# Side-chain substitutions in a minibinder against a cupin domain protein

Target sequence: MTSTHPQPAPHQDSVVVPDVTLDHKALPDELVVDGSPTTAHQALSSLSGLTIGVWEHTQGTSRDVEADEVFFVVDGQGTLEFEDDSPAVDLRPGTLVRLHAGQRTVWTVRETLRKIYIS

Starting binder sequence: GPLFLDYIKTPEHEEAVRLFVRIVRQAEEAGRGREDYEFDKASFEYLERQARADIAEYRRRRARAAQ

Computed backbone of the complex, before any changes:
Amino acid sequence: MTSTHPQPAPHQDSVVVPDVTLDHKALPDELVVDGSPTTAHQALSSLSGLTIGVWEHTQGTSRDVEADEVFFVVDGQGTLEFEDDSPAVDLRPGTLVRLHAGQRTVWTVRETLRKIYIS
Amino acid sequence: GPLFLDYIKTPEHEEAVRLFVRIVRQAEEAGRGREDYEFDKASFEYLERQARADIAEYRRRRARAAQ
């Protein structure tokens, strides 16, 4: 039996994000550019329509269409490219990015990437 | 430009931004004890400064609207 209504994300005073184990799923074939990447995410908190969460992308290359988001990379290595010819972004611990809804992106991940996001 | 100002429509959104920064800080602190963990402290310091600046700007705008 599975629940059909959303569970509220827990509010936590302390979270050790590098130690959070995430449940990975293969990307839909149409989003895969190279390799066999998987992704996972977990909401950590939701406040007034904003969600703070953890996201992970394993080795491989994928495409996406973004929502409004700020993210901070805490582990991994890769490159984020934008189809509108904006400069590519080196993804490494400490990388901070503001994404805008509708941006079309390509994520090339060389070491499993983990980011903390608010969107 | 600002990172969070478009998100902050209410005082509760200020809380969400502060929580985001706290969670990132906790991740940075956890990583310091790991041999294979590199973390750009300048980038985190920039995140903290920008969050403070955006919240301050929101509060200023709110105060002006209340006059």

The target was an (S)-ureidoglycine aminohydrolase cupin domain-containing protein from Mycobacteriales. The site lay mostly on its strands, where L47, L50, I52, V70, F72, L96, I116 and I118 formed a hydrophobic surface alongside the charged D68, D75 and R98. The 67-residue binder met it with an N-terminal loop, two helices and the loop between them.

All structures and effects of sequence changes described here were computational predictions, not measurements. Each variant was made from, and compared with, the best design up to that point, termed the parent.

## L47F

The L47F variant was predicted to underperform the parent. In helix 2, the binder's L47 had rested against target F72 and L96, whereas phenylalanine reached only L96. The rigid ring may have fitted between the two less well than the branched leucine, which was retained.

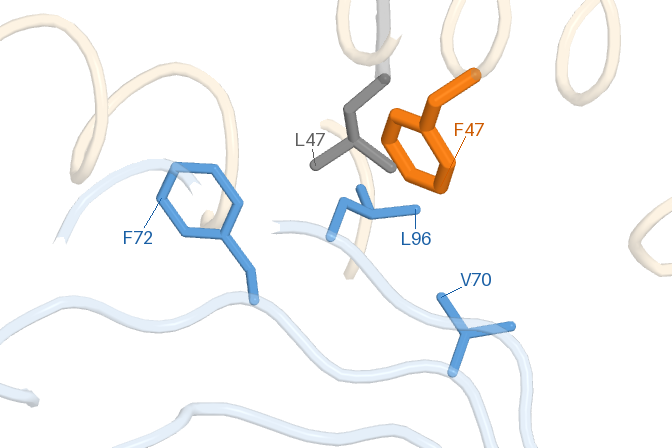
Binder L47F, with the old side chain in gray, the new one in orange and target V70, F72 and L96 in blue. Only one of the repeated predictions is pictured each time, with dashes for its possible hydrogen bonds; some don't hold up in repeat predictions, and the text doesn't count them.

## V17W and V24I

With V17W and V24I, both in helix 1, predicted recognition of the target was poorer than in the parent. Binder V17 had only grazed target I118, and tryptophan lay against both V70 and I118. Isoleucine at position 24 kept target F72 but lost I116. Elsewhere, binder R22 gained a salt bridge to target D13, and binder E15 left target L47. Neither substitution could be blamed individually, and both were dropped.

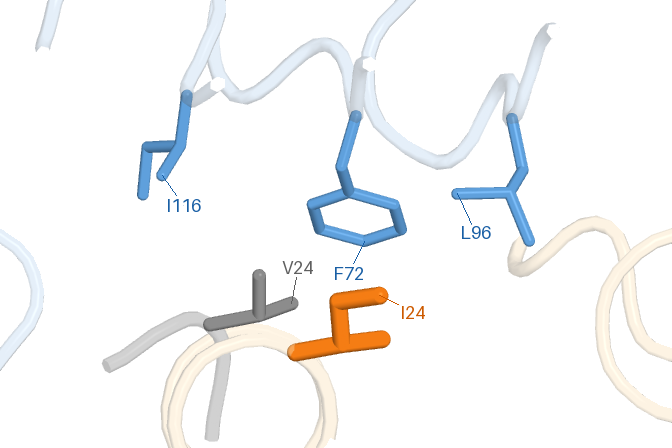
Binder V24I beside target F72, L96 and I116.

## Y7L and D40A

Relative to the parent, Y7L with D40A gave a far poorer predicted binder. In the N-terminal loop, Y7 had contacted target L50, D68, E69, V70 and R98 and hydrogen-bonded to the backbone of E69, V70 and I118. Binder D40, between the helices, had formed a salt bridge with target R92. The variant could not be placed reliably on the target, so its contacts were unknown, and it was discarded.

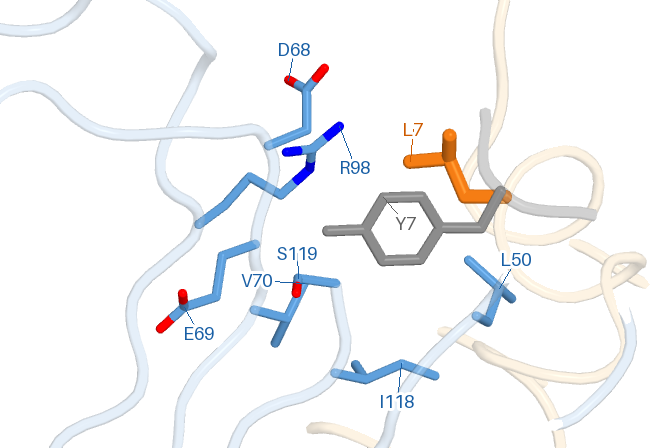
Binder Y7L, overlaid on the parent's pose, near target L50, D68, E69, V70, R98 and I118.

## F20W

F20W was computed to fall far short of the parent and was not kept. From helix 1, F20 had nestled among target I52, V70, I116, Y117 and I118. No dependable binding arrangement emerged with tryptophan, plausibly because its double ring was too large for this hydrophobic pocket.

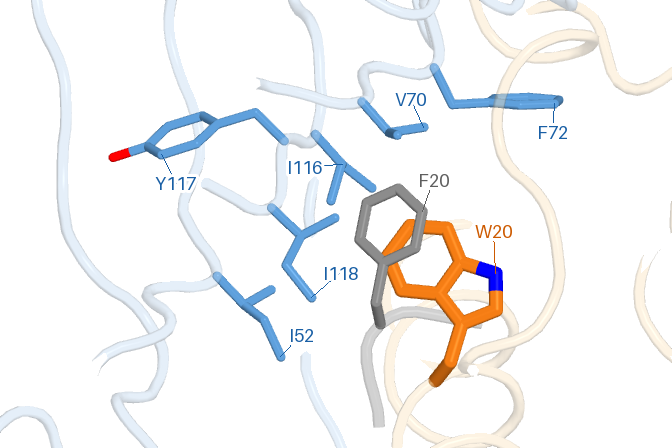
Binder F20W, overlaid on the parent's pose, among target I52, V70, F72, I116, Y117 and I118.

## F4Y and Q26L

In the variant carrying F4Y and Q26L, modelled recognition was far poorer than in the parent. The binder's loop residue F4 had covered target V70 and I118, while Q26 in helix 1 had touched target S14 and hydrogen-bonded to the backbone of D13 and V15. The variant's position on the target was uncertain. A hydroxyl against nonpolar residues, the loss of the glutamine's hydrogen bonds, or both could have been responsible. The parent stood.

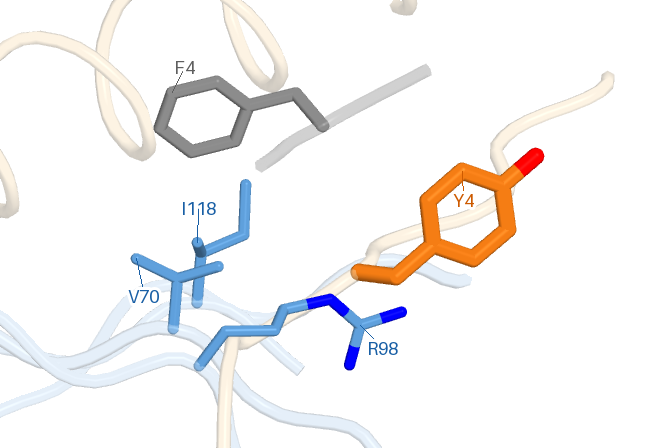
Binder F4Y, overlaid on the parent's pose, with target V70, R98 and I118.

## Y7L

Y7L alone made the design a better predicted binder, and this variant became the parent. Leucine kept target L50 and D68 but gave up the tyrosine's other contacts, including its hydrogen bonds, so the contacts did not explain the gain. Possibly those bonds had not repaid the cost of burying a hydroxyl. The result also implicated D40A, by itself or in combination, in the large loss seen with the earlier pair.

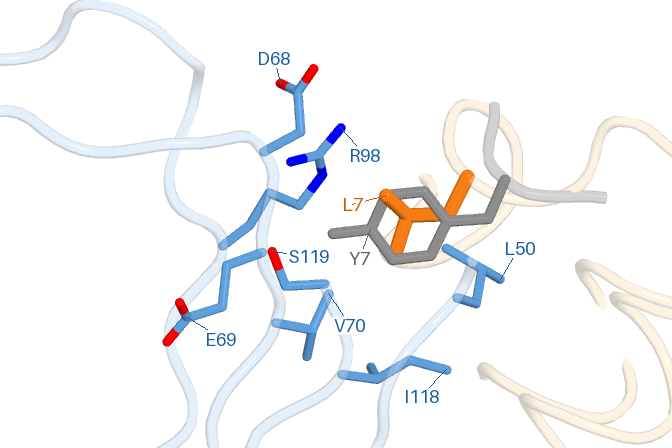
Binder Y7L near target L50, D68, E69, V70, R98 and I118.

## R32Q

R32Q roughly matched the parent in the predictions and was not adopted. Neither arginine nor glutamine made lasting contact with the target from this position in the binder's connecting loop, which probably explained why the charge mattered little.

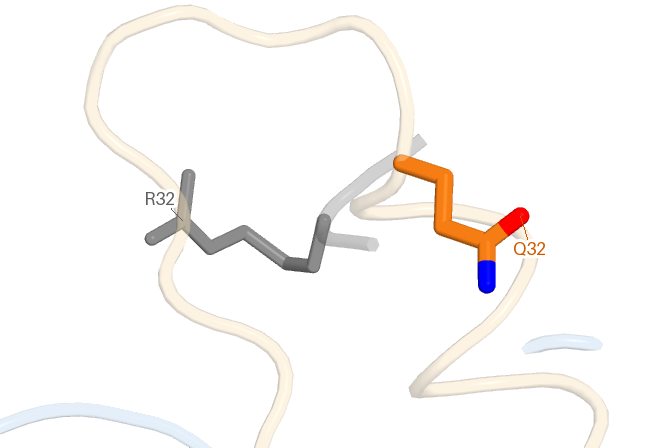
Binder R32Q, with the parent overlaid on the new pose and no target residue near enough to draw.

## F44Y

With F44Y, expected recognition was about equal to that of the parent. In helix 2, F44 had leaned on target F72, which tyrosine only brushed. This contact appeared to contribute little, and phenylalanine stayed.

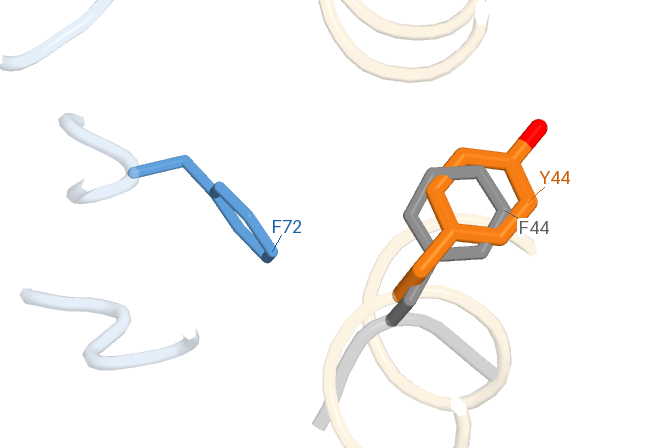
Binder F44Y beside target F72.

## F20M

Relative to the parent, F20M produced a far poorer predicted binder and was rejected. Methionine kept target V70, I116 and I118 but exchanged I52 and Y117 for F72 and L96. The binder shifted, and its L3 lost a backbone hydrogen bond to target R98. Taken with F20W, this suggested that the pocket needed the size and flat shape of phenylalanine as well as its hydrophobicity.

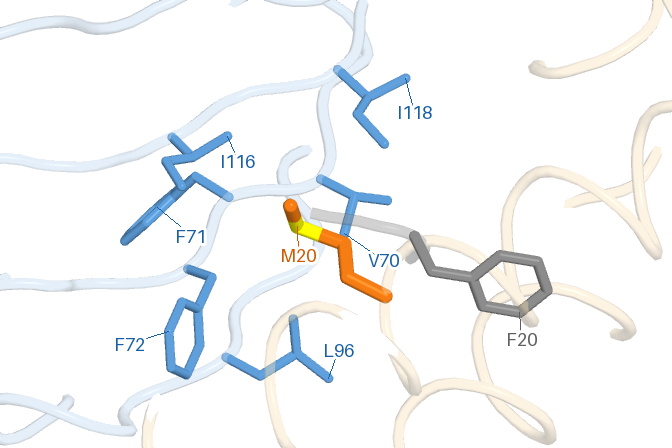
Binder F20M, with the parent overlaid on the new pose, among target V70, F72, L96, I116 and I118.

## L7F and Y37L

The pair L7F and Y37L was predicted to perform about as well as the parent, which was retained. Phenylalanine added target E69, V70, R98 and I118 to the leucine's contacts with L50 and D68. In the connecting loop, Y37L removed a hydrogen bond to the backbone of target V74 and left no persistent contact. The two effects may each have been small, or may have cancelled.

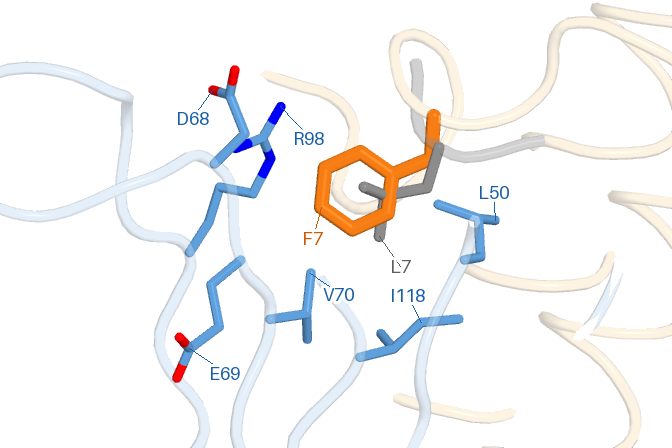
Binder L7F near target L50, D68, E69, V70, R98 and I118.

## A27G and Y37S

In the variant with A27G and Y37S, computed recognition was essentially unchanged. Binder A27 in helix 1 had sat against target P18, which glycine scarcely reached, and serine at position 37 lost the hydrogen bond to target V74. Binder I23 also left target L44, and binder S43 lost its hydrogen bond to target G94. These interactions seemed dispensable, but neither substitution was carried forward.

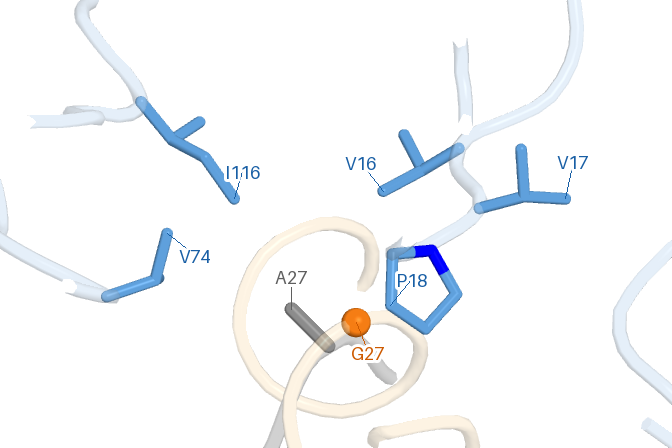
Binder A27G near target V16, V17, P18, V74 and I116.

## F44I

F44I yielded a predicted binder about equivalent to the parent and was not kept. Isoleucine preserved the contact with target F72. Binder R34 gained a salt bridge to target D19 and binder F39 met target V74, while binder D36 approached the like-charged target D75. As with F44Y, the position appeared tolerant, and an aromatic ring seemed unnecessary.

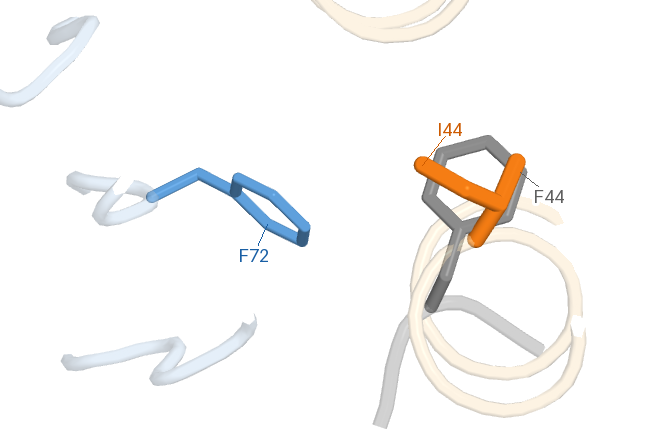
Binder F44I beside target F72.

## G31M and S43L

Together, G31M and S43L were predicted to outperform the parent, and the variant replaced it. At the end of helix 1, G31 had made no stable contact, whereas methionine reached target F72, V74 and P93. In helix 2, S43 had touched target G94 and hydrogen-bonded to its backbone, and leucine instead lay against target L96.

Binder L3 moved from target L96 to V70 and R98, and binder L7 gained target I118. Binder V24 and Y46 lost target I116 and L96, respectively. Broader coverage of the nonpolar surface was a likely source of the gain, although neither substitution was tested alone.

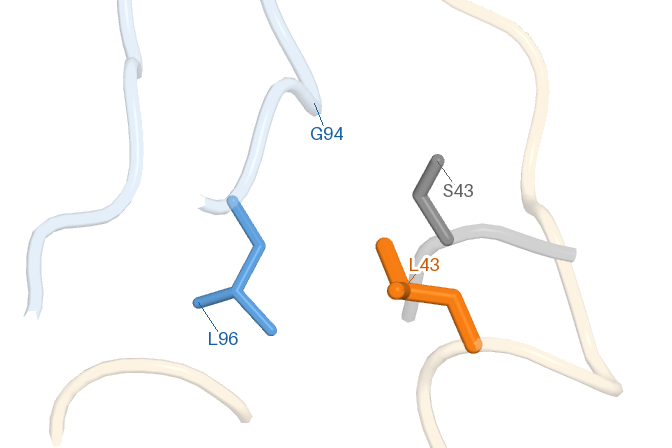
Binder S43L beside target G94 and L96.

## V24Y

With V24Y, modelled recognition remained level with the new parent, so valine stayed. Both side chains contacted target F72. Binder F20 and A27 gained contact with that same residue as binder M31 and F44 lost it, suggesting that the larger ring merely redistributed the packing.

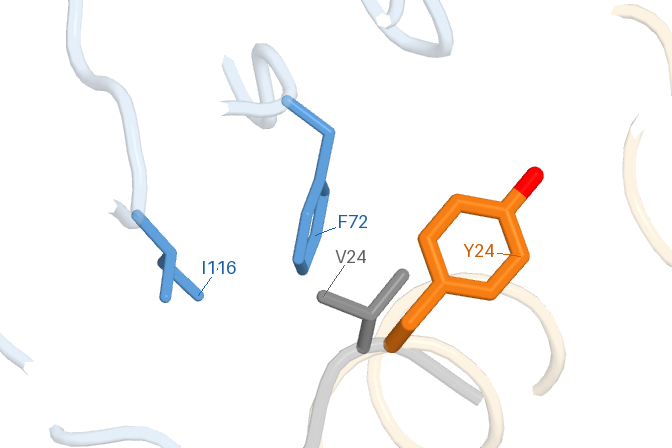
Binder V24Y beside target F72 and I116.

## E15D and F20R

Relative to the parent, E15D with F20R made a far poorer predicted binder, and both were discarded. Binder E15 had lain against target L47, and binder F20 had filled the pocket of target I52, V70, I116, Y117 and I118. No trustworthy complex was obtained for the variant. Given the other results at position 20, a charge in that pocket was the likelier cause, though E15D could not be excluded.

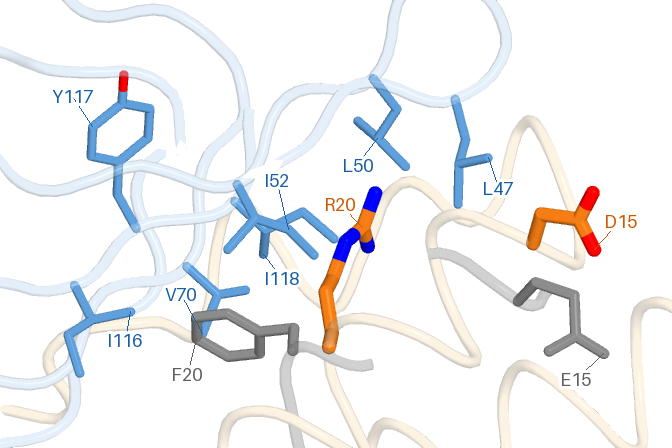
Binder F20R and E15D, overlaid on the parent's pose, with target L47, L50, I52, V70, I116, Y117 and I118.

## A16L

A16L was predicted to be on a par with the parent and was not adopted. In helix 1, leucine added target I52 to the alanine's contacts with target L47 and L50, and binder E12 also reached target L47. There appeared to be room for a larger side chain, but no clear benefit from filling it.

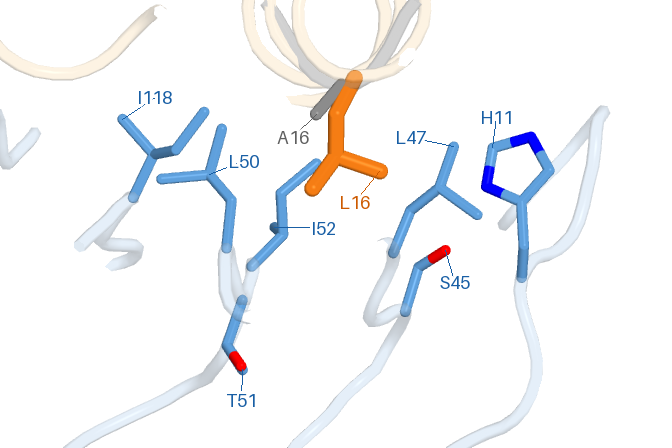
Binder A16L near target L47, L50, I52 and I118.

## The final design and the preferences of the site

The best design carried Y7L, G31M and S43L, and was predicted to bind far better than the starting design, in a confidently modelled complex.

Final binder sequence: GPLFLDLIKTPEHEEAVRLFVRIVRQAEEAMRGREDYEFDKALFEYLERQARADIAEYRRRRARAAQ

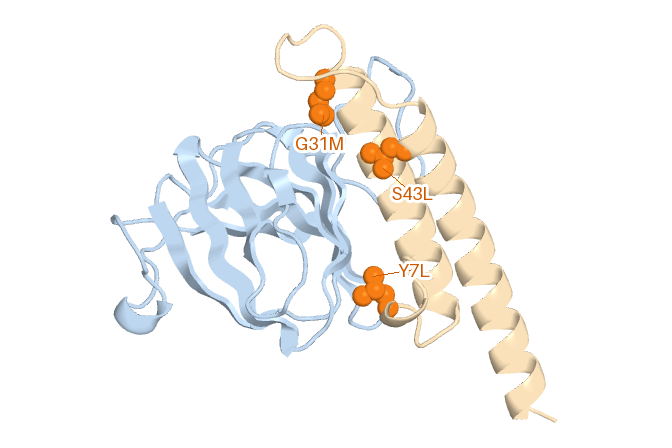
The final complex, with the target in pale blue, the binder in pale orange and the side chains changed by Y7L, G31M and S43L as orange spheres.

Above all, the predictions favored phenylalanine at binder position 20, seated among target I52, V70, I116, Y117 and I118. They preferred leucine to tyrosine at position 7, beside target L50, and to phenylalanine at position 47, beside target L96. They also favored binder M31 and L43 as a pair, spreading hydrophobic contact over target F72, V74, P93 and L96.

The predictions argued against a larger, flexible or charged side chain at position 20. Less directly, since the evidence came from paired substitutions, they supported keeping binder F4, Q26 and D40 and avoiding V17W with V24I. Binder positions 16, 24, 27, 32, 37 and 44 each tolerated some change without gain. Overall, the site appeared to reward well-fitted nonpolar side chains, while additional contacts or hydrogen bonds were not in themselves a sign of better predicted binding.